Client: The target is an archaeal winged helix-turn-helix transcriptional regulator: MDWQIVAWVKRGKRRKSVLEYISKSSGPVSTNEMKKSLKIAISQASATLKELRQKGLVECLNPNDKIGKLYRIKEKGKNLSKWMN

The starting binder is an antibody Fv: VH: QVQLVQSGAEVKKPGSSVKVSCKASGGTFSSHPYNWVRQAPGQGLEWMGGIDPSYGDTNYAQKFQGRVTITADKSTSTAYMELSSLRSEDTAVYYCARELDITDKSGNPKEVWGQGTTVTVSS VL: QSVLTQPPSASGTPGQRVTISCSGSSSNIGIFDVNWYQQLPGTAPKLLIYDNNKRHSGVPDRFSGSKSGTSASLAISGLQSEDEADYYCAALDPSLDGKVFGGGIKLTVL

Structure prediction before any mutation:
């Protein structure tokens, strides 16, 4: 993992909150769960997850579905979340 | 396929500055972080800092904070590292490296290094 | 002083298996994955192993990496004369706000 990715997550409150939430979840999470738990808009959750996915920190389990997207933390995301705690 | 070509060797006096260029060819410039690593004669590798061209975000090693400036020019696909207030201990080979592309669908992600730029600081 | 500790040298004969060590701490290798680099004389470093145990493009399968706790190892089986080089481990260290390299180890093939 490049240091620029670590620093980029560290600078973003929403990026940190979303990554921490998904890292602590026992299974895949939805944008609706994040809306409820983090009190953010669906569009904010979706945009943040897209950014985290592009950096290899999370994955979408059903990328071809139009609705009901589910996300899971990847190993690099787990490592970064451990450090932030 | 992707290549990083660095600017030529430089001889500098103490107290001056040097700016090394790193031109990327054969791939997408703005999707990858670029890092600068130096190596003094007979010594190991030392990370100086890096840039993410997509956001313009820079991060510097604590040792170089205040002396190093890393920039990127998307229009020329070129990263730059400028080191100021040069001392004799800054004599080194300076490398740029493009980080492994985690989005590469080829199944063979690559990290790429430039050829190195020798900077000699002497009076 | 490097925060990632490597012995200064190692040696082996062709056909042998050698293991190169890297010792870190809970702030670096204990959290983040280890990369390994090979540097032939007069050339730029080359990534061999990333994410502890994944071979970089074009690296022969006789190179392997592993990590346990705060330490990492690079193993080279079937040692060849062209493996004579300097080897560096690398990891992120947030306590230093960046990336760190080991001091390097010179591998000699006898």

How does it sit?

Consultant: The structures here are computed, so every binding effect is a prediction, not a measurement. H: and L: mark the heavy and light chains, each numbered sequentially; unprefixed residues belong to the target.

The Fv surrounds the target's N-terminus. H:Trp47, H:Asn59, L:Leu92 and L:Pro94 gather around Trp3, while H:Pro33, H:Asn35 and H:Glu99 meet Asp2. L:Ile31 and L:Phe32 rest against Trp83. Salt bridges join H:Asp52 to Lys55, H:Asp57 to Arg11 and L:Asp51 to Lys76.

Client: H:Pro33Ser with L:Asp97Lys would impair recognition of the target. True?

Consultant: True, predicted recognition is severely impaired. In the parent sequence, H:Pro33 lies against Asp2 and Gln4, and L:Asp97 makes a backbone hydrogen bond to Trp3. The candidate has no reliable placement. Losing the rigid ring or reversing the charge could be responsible.

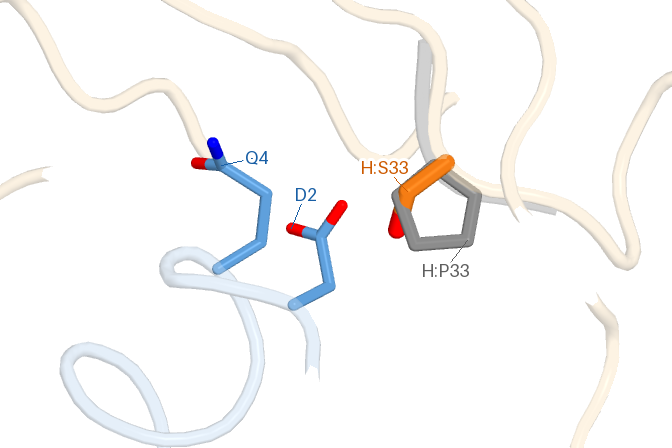
H:Pro33Ser is overlaid near target Asp2 and Gln4, with the old side chain gray, the new one orange and target residues blue. Throughout, dashed lines are the polar contacts of just the one model drawn; the discussion ignores those that don't recur across predictions.

Client: Give me a call on H:Asp52Gln with L:Leu92Tyr: keep, cut, or indifferent?

Consultant: Cut; modelled binding worsens sharply. Glutamine lacks the charge that pairs with Lys55, and tyrosine may crowd the space leucine occupies against Met1 and Trp3. No trustworthy complex emerges, and the two effects cannot be separated.

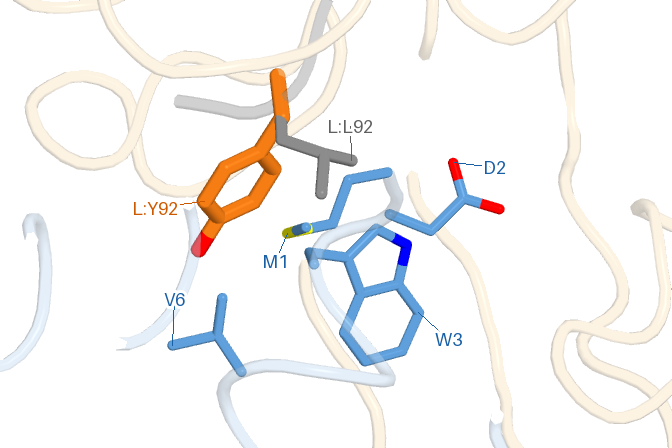
L:Leu92Tyr is shown with target Met1, Asp2, Trp3 and Val6.

Client: Does binding survive L:Asp51Ser intact?

Consultant: No, it is predicted to weaken greatly, leaving the binding position uncertain. A neutral serine cannot replace this CDR-L2 salt bridge to Lys76, which suggests the charge helps anchor the parent sequence.

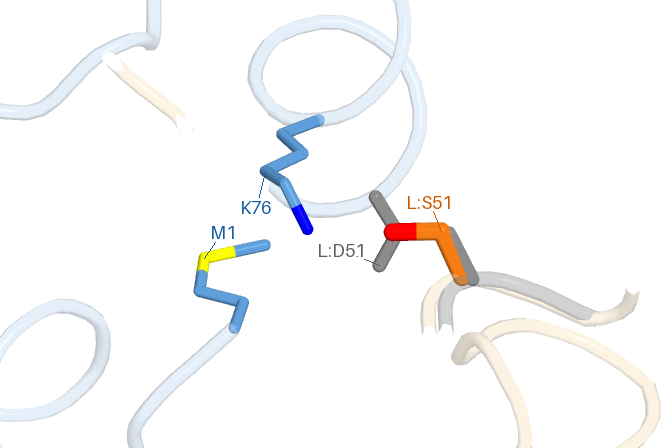
L:Asp51Ser is overlaid near target Met1 and Lys76.

Client: Is binding diminished with H:Asn35Thr and L:Asp33Tyr?

Consultant: Yes, heavily diminished in the prediction, with no convincing arrangement. H:Asn35 hydrogen-bonds to Asp2, which the shorter threonine may not reach. L:Asp33 only grazes Lys76 and Asn79, but tyrosine adds bulk and removes a negative charge near that lysine. Either could matter.

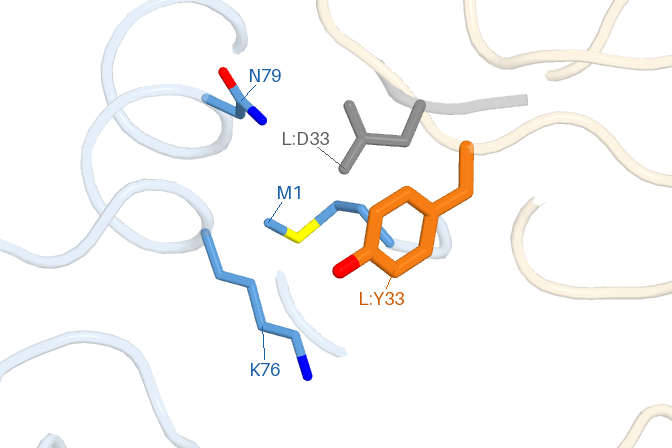
L:Asp33Tyr appears beside target Met1, Lys76 and Asn79.

Client: Summarise the binding consequence of L:Phe32Val.

Consultant: Greatly reduced predicted binding. The CDR-L1 phenylalanine lies against Trp83, and with valine the Fv cannot be placed confidently. A small branched side chain probably cannot replace that broad aromatic surface.

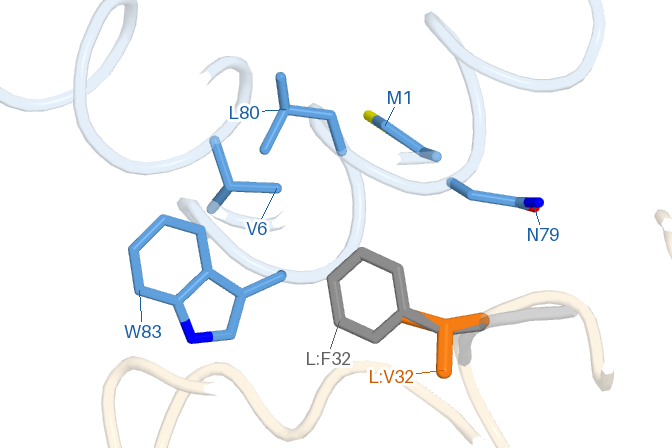
L:Phe32Val is overlaid among target Met1, Asn79, Leu80 and Trp83.

Client: What's the likely effect of H:Tyr55Ile?

Consultant: Likely a gain in binding. Isoleucine keeps this CDR-H2 position's hydrophobic contact with Trp8, while H:Asp57 loses its packing against Arg11. Those contacts do not explain the gain. This candidate becomes the parent sequence.

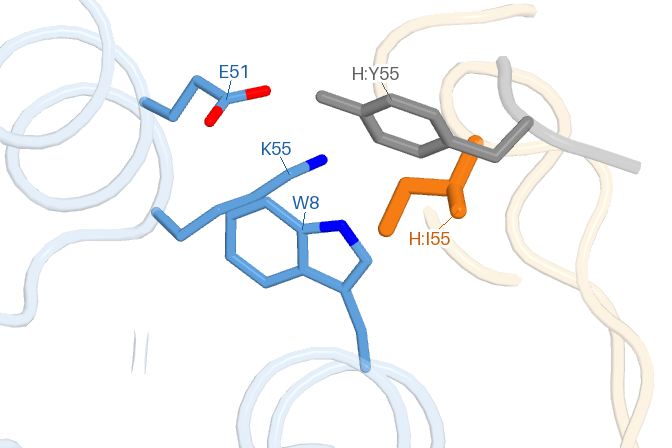
H:Tyr55Ile is shown with target Trp8, Glu51 and Lys55.

Client: L:Ile31Val would impair recognition. True?

Consultant: Not true; predicted recognition stays about steady. Both side chains rest on Trp83, so isoleucine's extra carbon seems dispensable. The change is not carried forward.

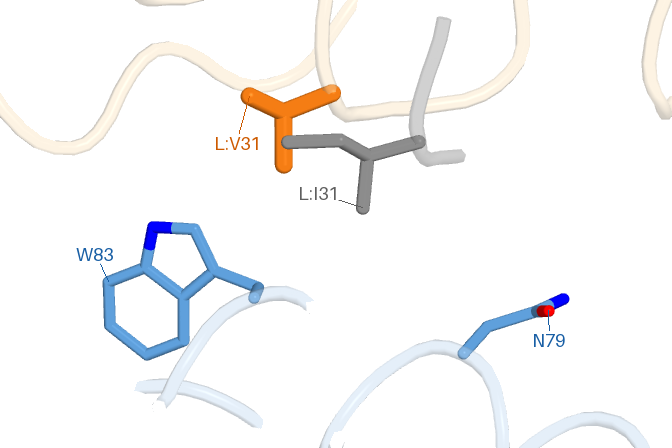
L:Ile31Val appears beside target Asn79 and Trp83.

Client: Your call on H:Pro33Lys with H:Ile55Glu: keep, cut, or indifferent?

Consultant: Cut; computed binding is far worse, with no dependable placement. Proline's contact with Asp2 and isoleucine's with Trp8 both involve nonpolar side chains. Although lysine might pair with Asp2, burying either new charge could cost more than it returns.

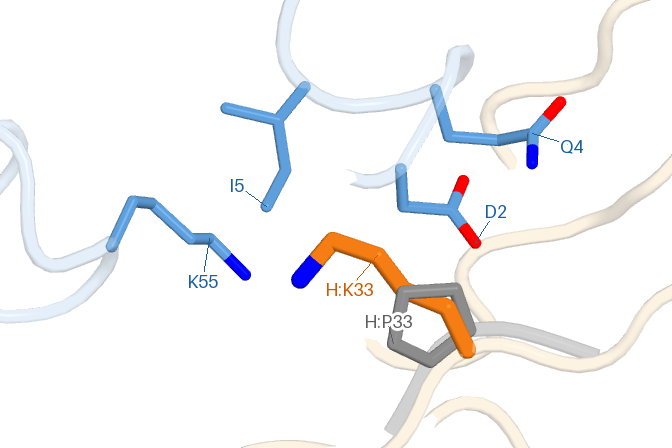
H:Pro33Lys is overlaid near target Asp2, Gln4, Ile5 and Lys55.

Client: Does binding survive H:Pro33Leu with H:Glu99Ser intact?

Consultant: Yes, and it is predicted to improve. Leucine keeps the Asp2 contact and reaches Ile5. In CDR-H3, serine hydrogen-bonds to Asp2, replacing a glutamate that puts like charges together. Better packing and relieved repulsion are both plausible, though neither is isolated.

Elsewhere, the gains include a backbone hydrogen bond from H:Tyr34 to Gln4 and contact between L:Phe32 and Met1, while H:Ile55 draws away from Trp8. Both changes enter the parent sequence.

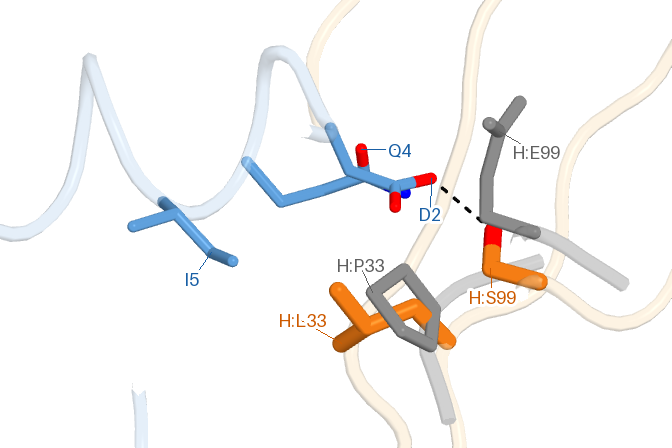
H:Pro33Leu and H:Glu99Ser are shown with target Asp2, Gln4 and Ile5.

Client: Is binding diminished with H:Ile55Phe and L:Leu92Trp?

Consultant: Yes, modelled binding is much diminished, and the Fv sits differently. Where isoleucine skims Trp8, phenylalanine meets Arg11. Tryptophan keeps leucine's Trp3 contact but trades Met1 and Asp2 for Trp83. Added bulk at either site may force the move.

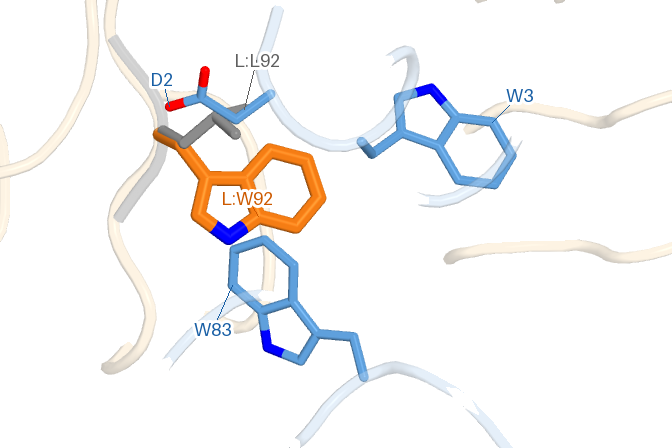
L:Leu92Trp is shown in superposition near target Asp2, Trp3 and Trp83.

Client: Summarise what H:Ser99Tyr means for binding.

Consultant: Sharply reduced binding is expected. Tyrosine still hydrogen-bonds to Asp2 and adds packing against Asp2, Trp3 and Gln4, but in a rearranged complex. The original site probably lacks room for the ring, so serine stays.

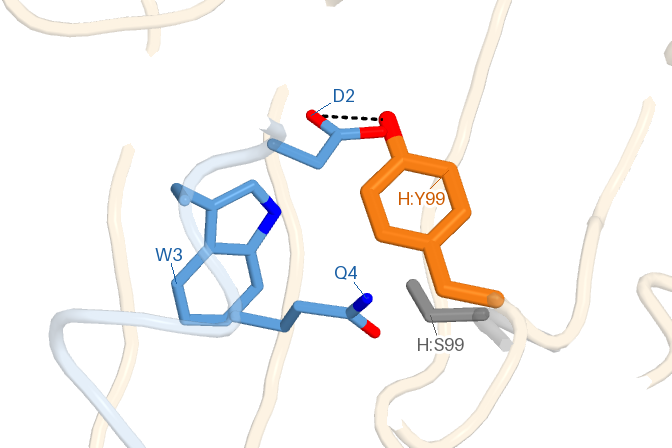
H:Ser99Tyr is shown in superposition beside target Asp2, Trp3 and Gln4.

Client: What's the likely effect of H:Lys105Asp with L:Gly98Ile?

Consultant: Likely a loss in binding. Aspartate removes a positive charge near Arg53 but only brushes Lys74, and isoleucine, like glycine, hardly reaches Trp3. Hydrogen bonds to Gln4 and Arg11 appear elsewhere, while H:Asn59 loses Trp3, L:Phe32 loses Met1 and L:Ile31 loses its bond to Asn79. Those losses may outweigh the gains.

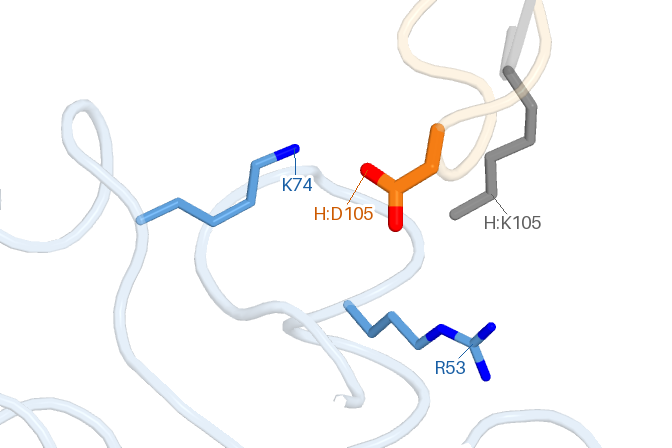
H:Lys105Asp appears with target Arg53 and Lys74.

Client: H:Ile102Val with L:Asp97Glu would impair recognition. True?

Consultant: Not true; computed recognition is roughly unchanged. Valine loosens the CDR-H3 contact with Lys55, while glutamate keeps the backbone bond to Trp3 and adds packing there. Other contacts shuffle, and even the L:Asp51 bridge to Lys76 goes, so that bridge may not always be essential. Neither change is kept.

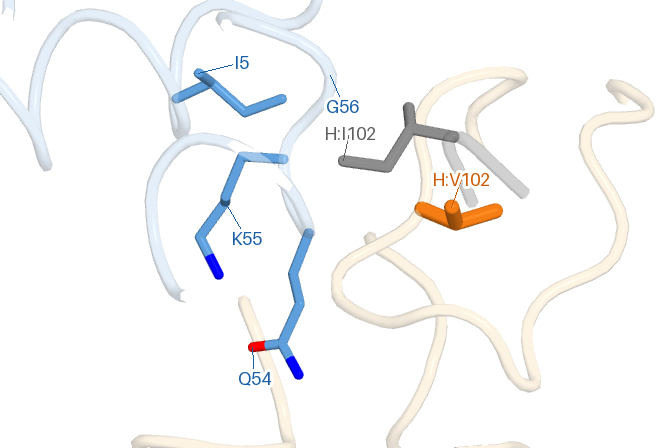
H:Ile102Val is shown with target Ile5, Gln54, Lys55 and Gly56.

Client: Keep, cut, or indifferent on H:Thr103Ser?

Consultant: Cut; predicted binding worsens greatly. Threonine presses against Gln54, whereas serine merely skims Trp8 in a different binding arrangement. Threonine's methyl group may support the packing or shape of CDR-H3.

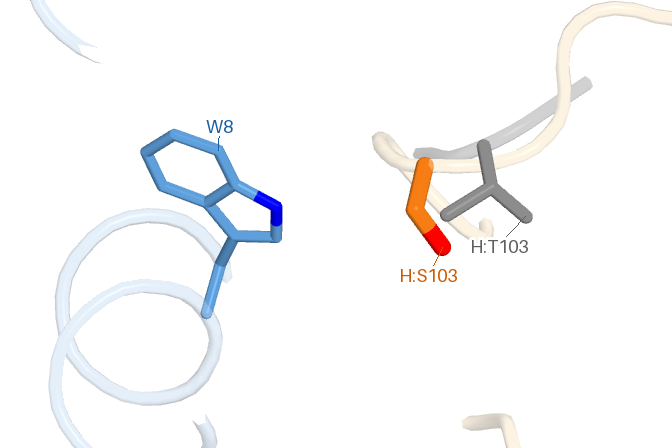
H:Thr103Ser is shown in superposition near target Trp8.

Client: Does binding survive L:Leu92Val intact?

Consultant: Yes, and modelled binding improves. Valine retains this CDR-L3 position's contacts with Met1, Asp2 and Trp3. L:Phe32 now reaches Leu80, and L:Asp33 gains a hydrogen bond to the Met1 backbone and a salt bridge to Lys76, although hydrogen bonds to Asn79 are lost. The smaller side chain may let CDR-L1 settle more favorably. It joins the parent sequence.

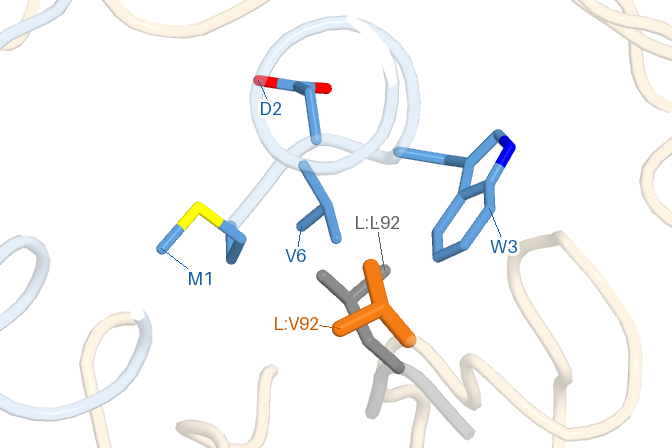
L:Leu92Val appears among target Met1, Asp2, Trp3 and Val6.

Client: Is binding diminished with L:Asp51Asn and L:Asp97Thr?

Consultant: Yes, predicted binding is drastically diminished, with no credible placement. In the parent sequence, L:Asp51 pairs with Lys76, while L:Asp97 pairs with Lys10 and holds Trp3. Neutralising both acids probably forfeits those salt bridges, though each change's share is unknown.

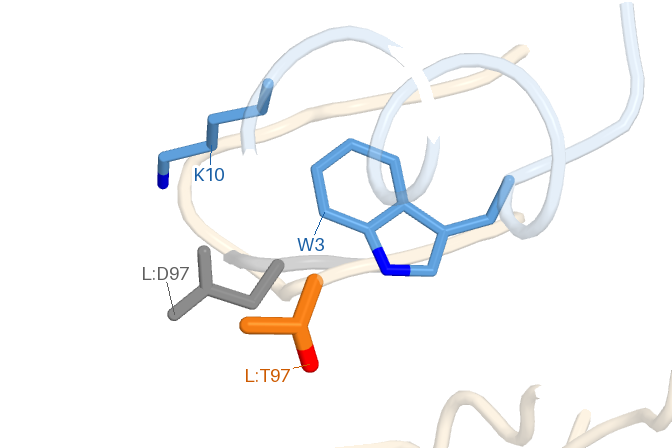
L:Asp97Thr is overlaid near target Trp3 and Lys10.

Client: Which design comes out best overall?

Consultant: The one carrying H:Pro33Leu, H:Tyr55Ile, H:Glu99Ser and L:Leu92Val. Its interface is modelled confidently, and its predicted binding is far better than the starting design's.

Its sequence is: VH: QVQLVQSGAEVKKPGSSVKVSCKASGGTFSSHLYNWVRQAPGQGLEWMGGIDPSIGDTNYAQKFQGRVTITADKSTSTAYMELSSLRSEDTAVYYCARSLDITDKSGNPKEVWGQGTTVTVSS VL: QSVLTQPPSASGTPGQRVTISCSGSSSNIGIFDVNWYQQLPGTAPKLLIYDNNKRHSGVPDRFSGSKSGTSASLAISGLQSEDEADYYCAAVDPSLDGKVFGGGIKLTVL

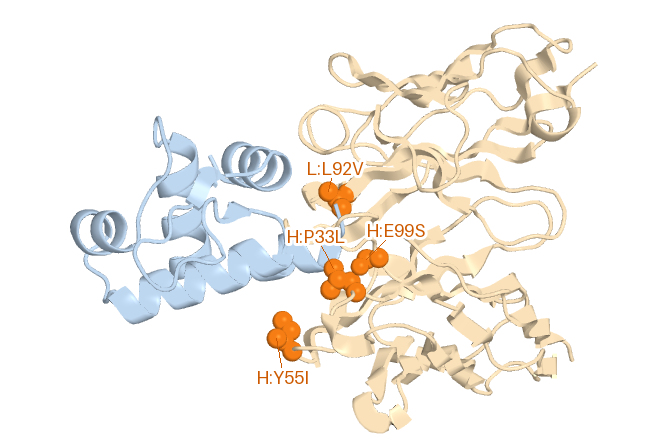
The whole final complex shows the target in pale blue, the binder in pale orange and the changed side chains as orange spheres.

Client: What does this target want from a binder?

Consultant: The predictions favor a close fit around its N-terminus. Trp3 takes nonpolar packing from H:Trp47, L:Pro94 and a compact L:Val92. Around Asp2, they favor hydrogen bonding from H:Asn35, plus hydrophobic H:Leu33 together with small, neutral H:Ser99. Trp83 suits aromatic L:Phe32, with either isoleucine or valine at L:31. Isoleucine is preferred to tyrosine at H:55, and threonine to serine at H:103, against Gln54.

The surrounding positive charges are met by acids: L:Asp33 and L:Asp51 at Lys76, L:Asp97 at Lys10, H:Asp52 at Lys55, H:Asp57 at Arg11 and H:Asp104 at Arg53.

The predictions argue against neutralising L:Asp51, shrinking L:Phe32 or H:Thr103, and placing a large ring at H:99. Aromatics at L:92 and loss of the acid at H:52 or L:97 also look unfavorable, though that evidence comes only from paired changes.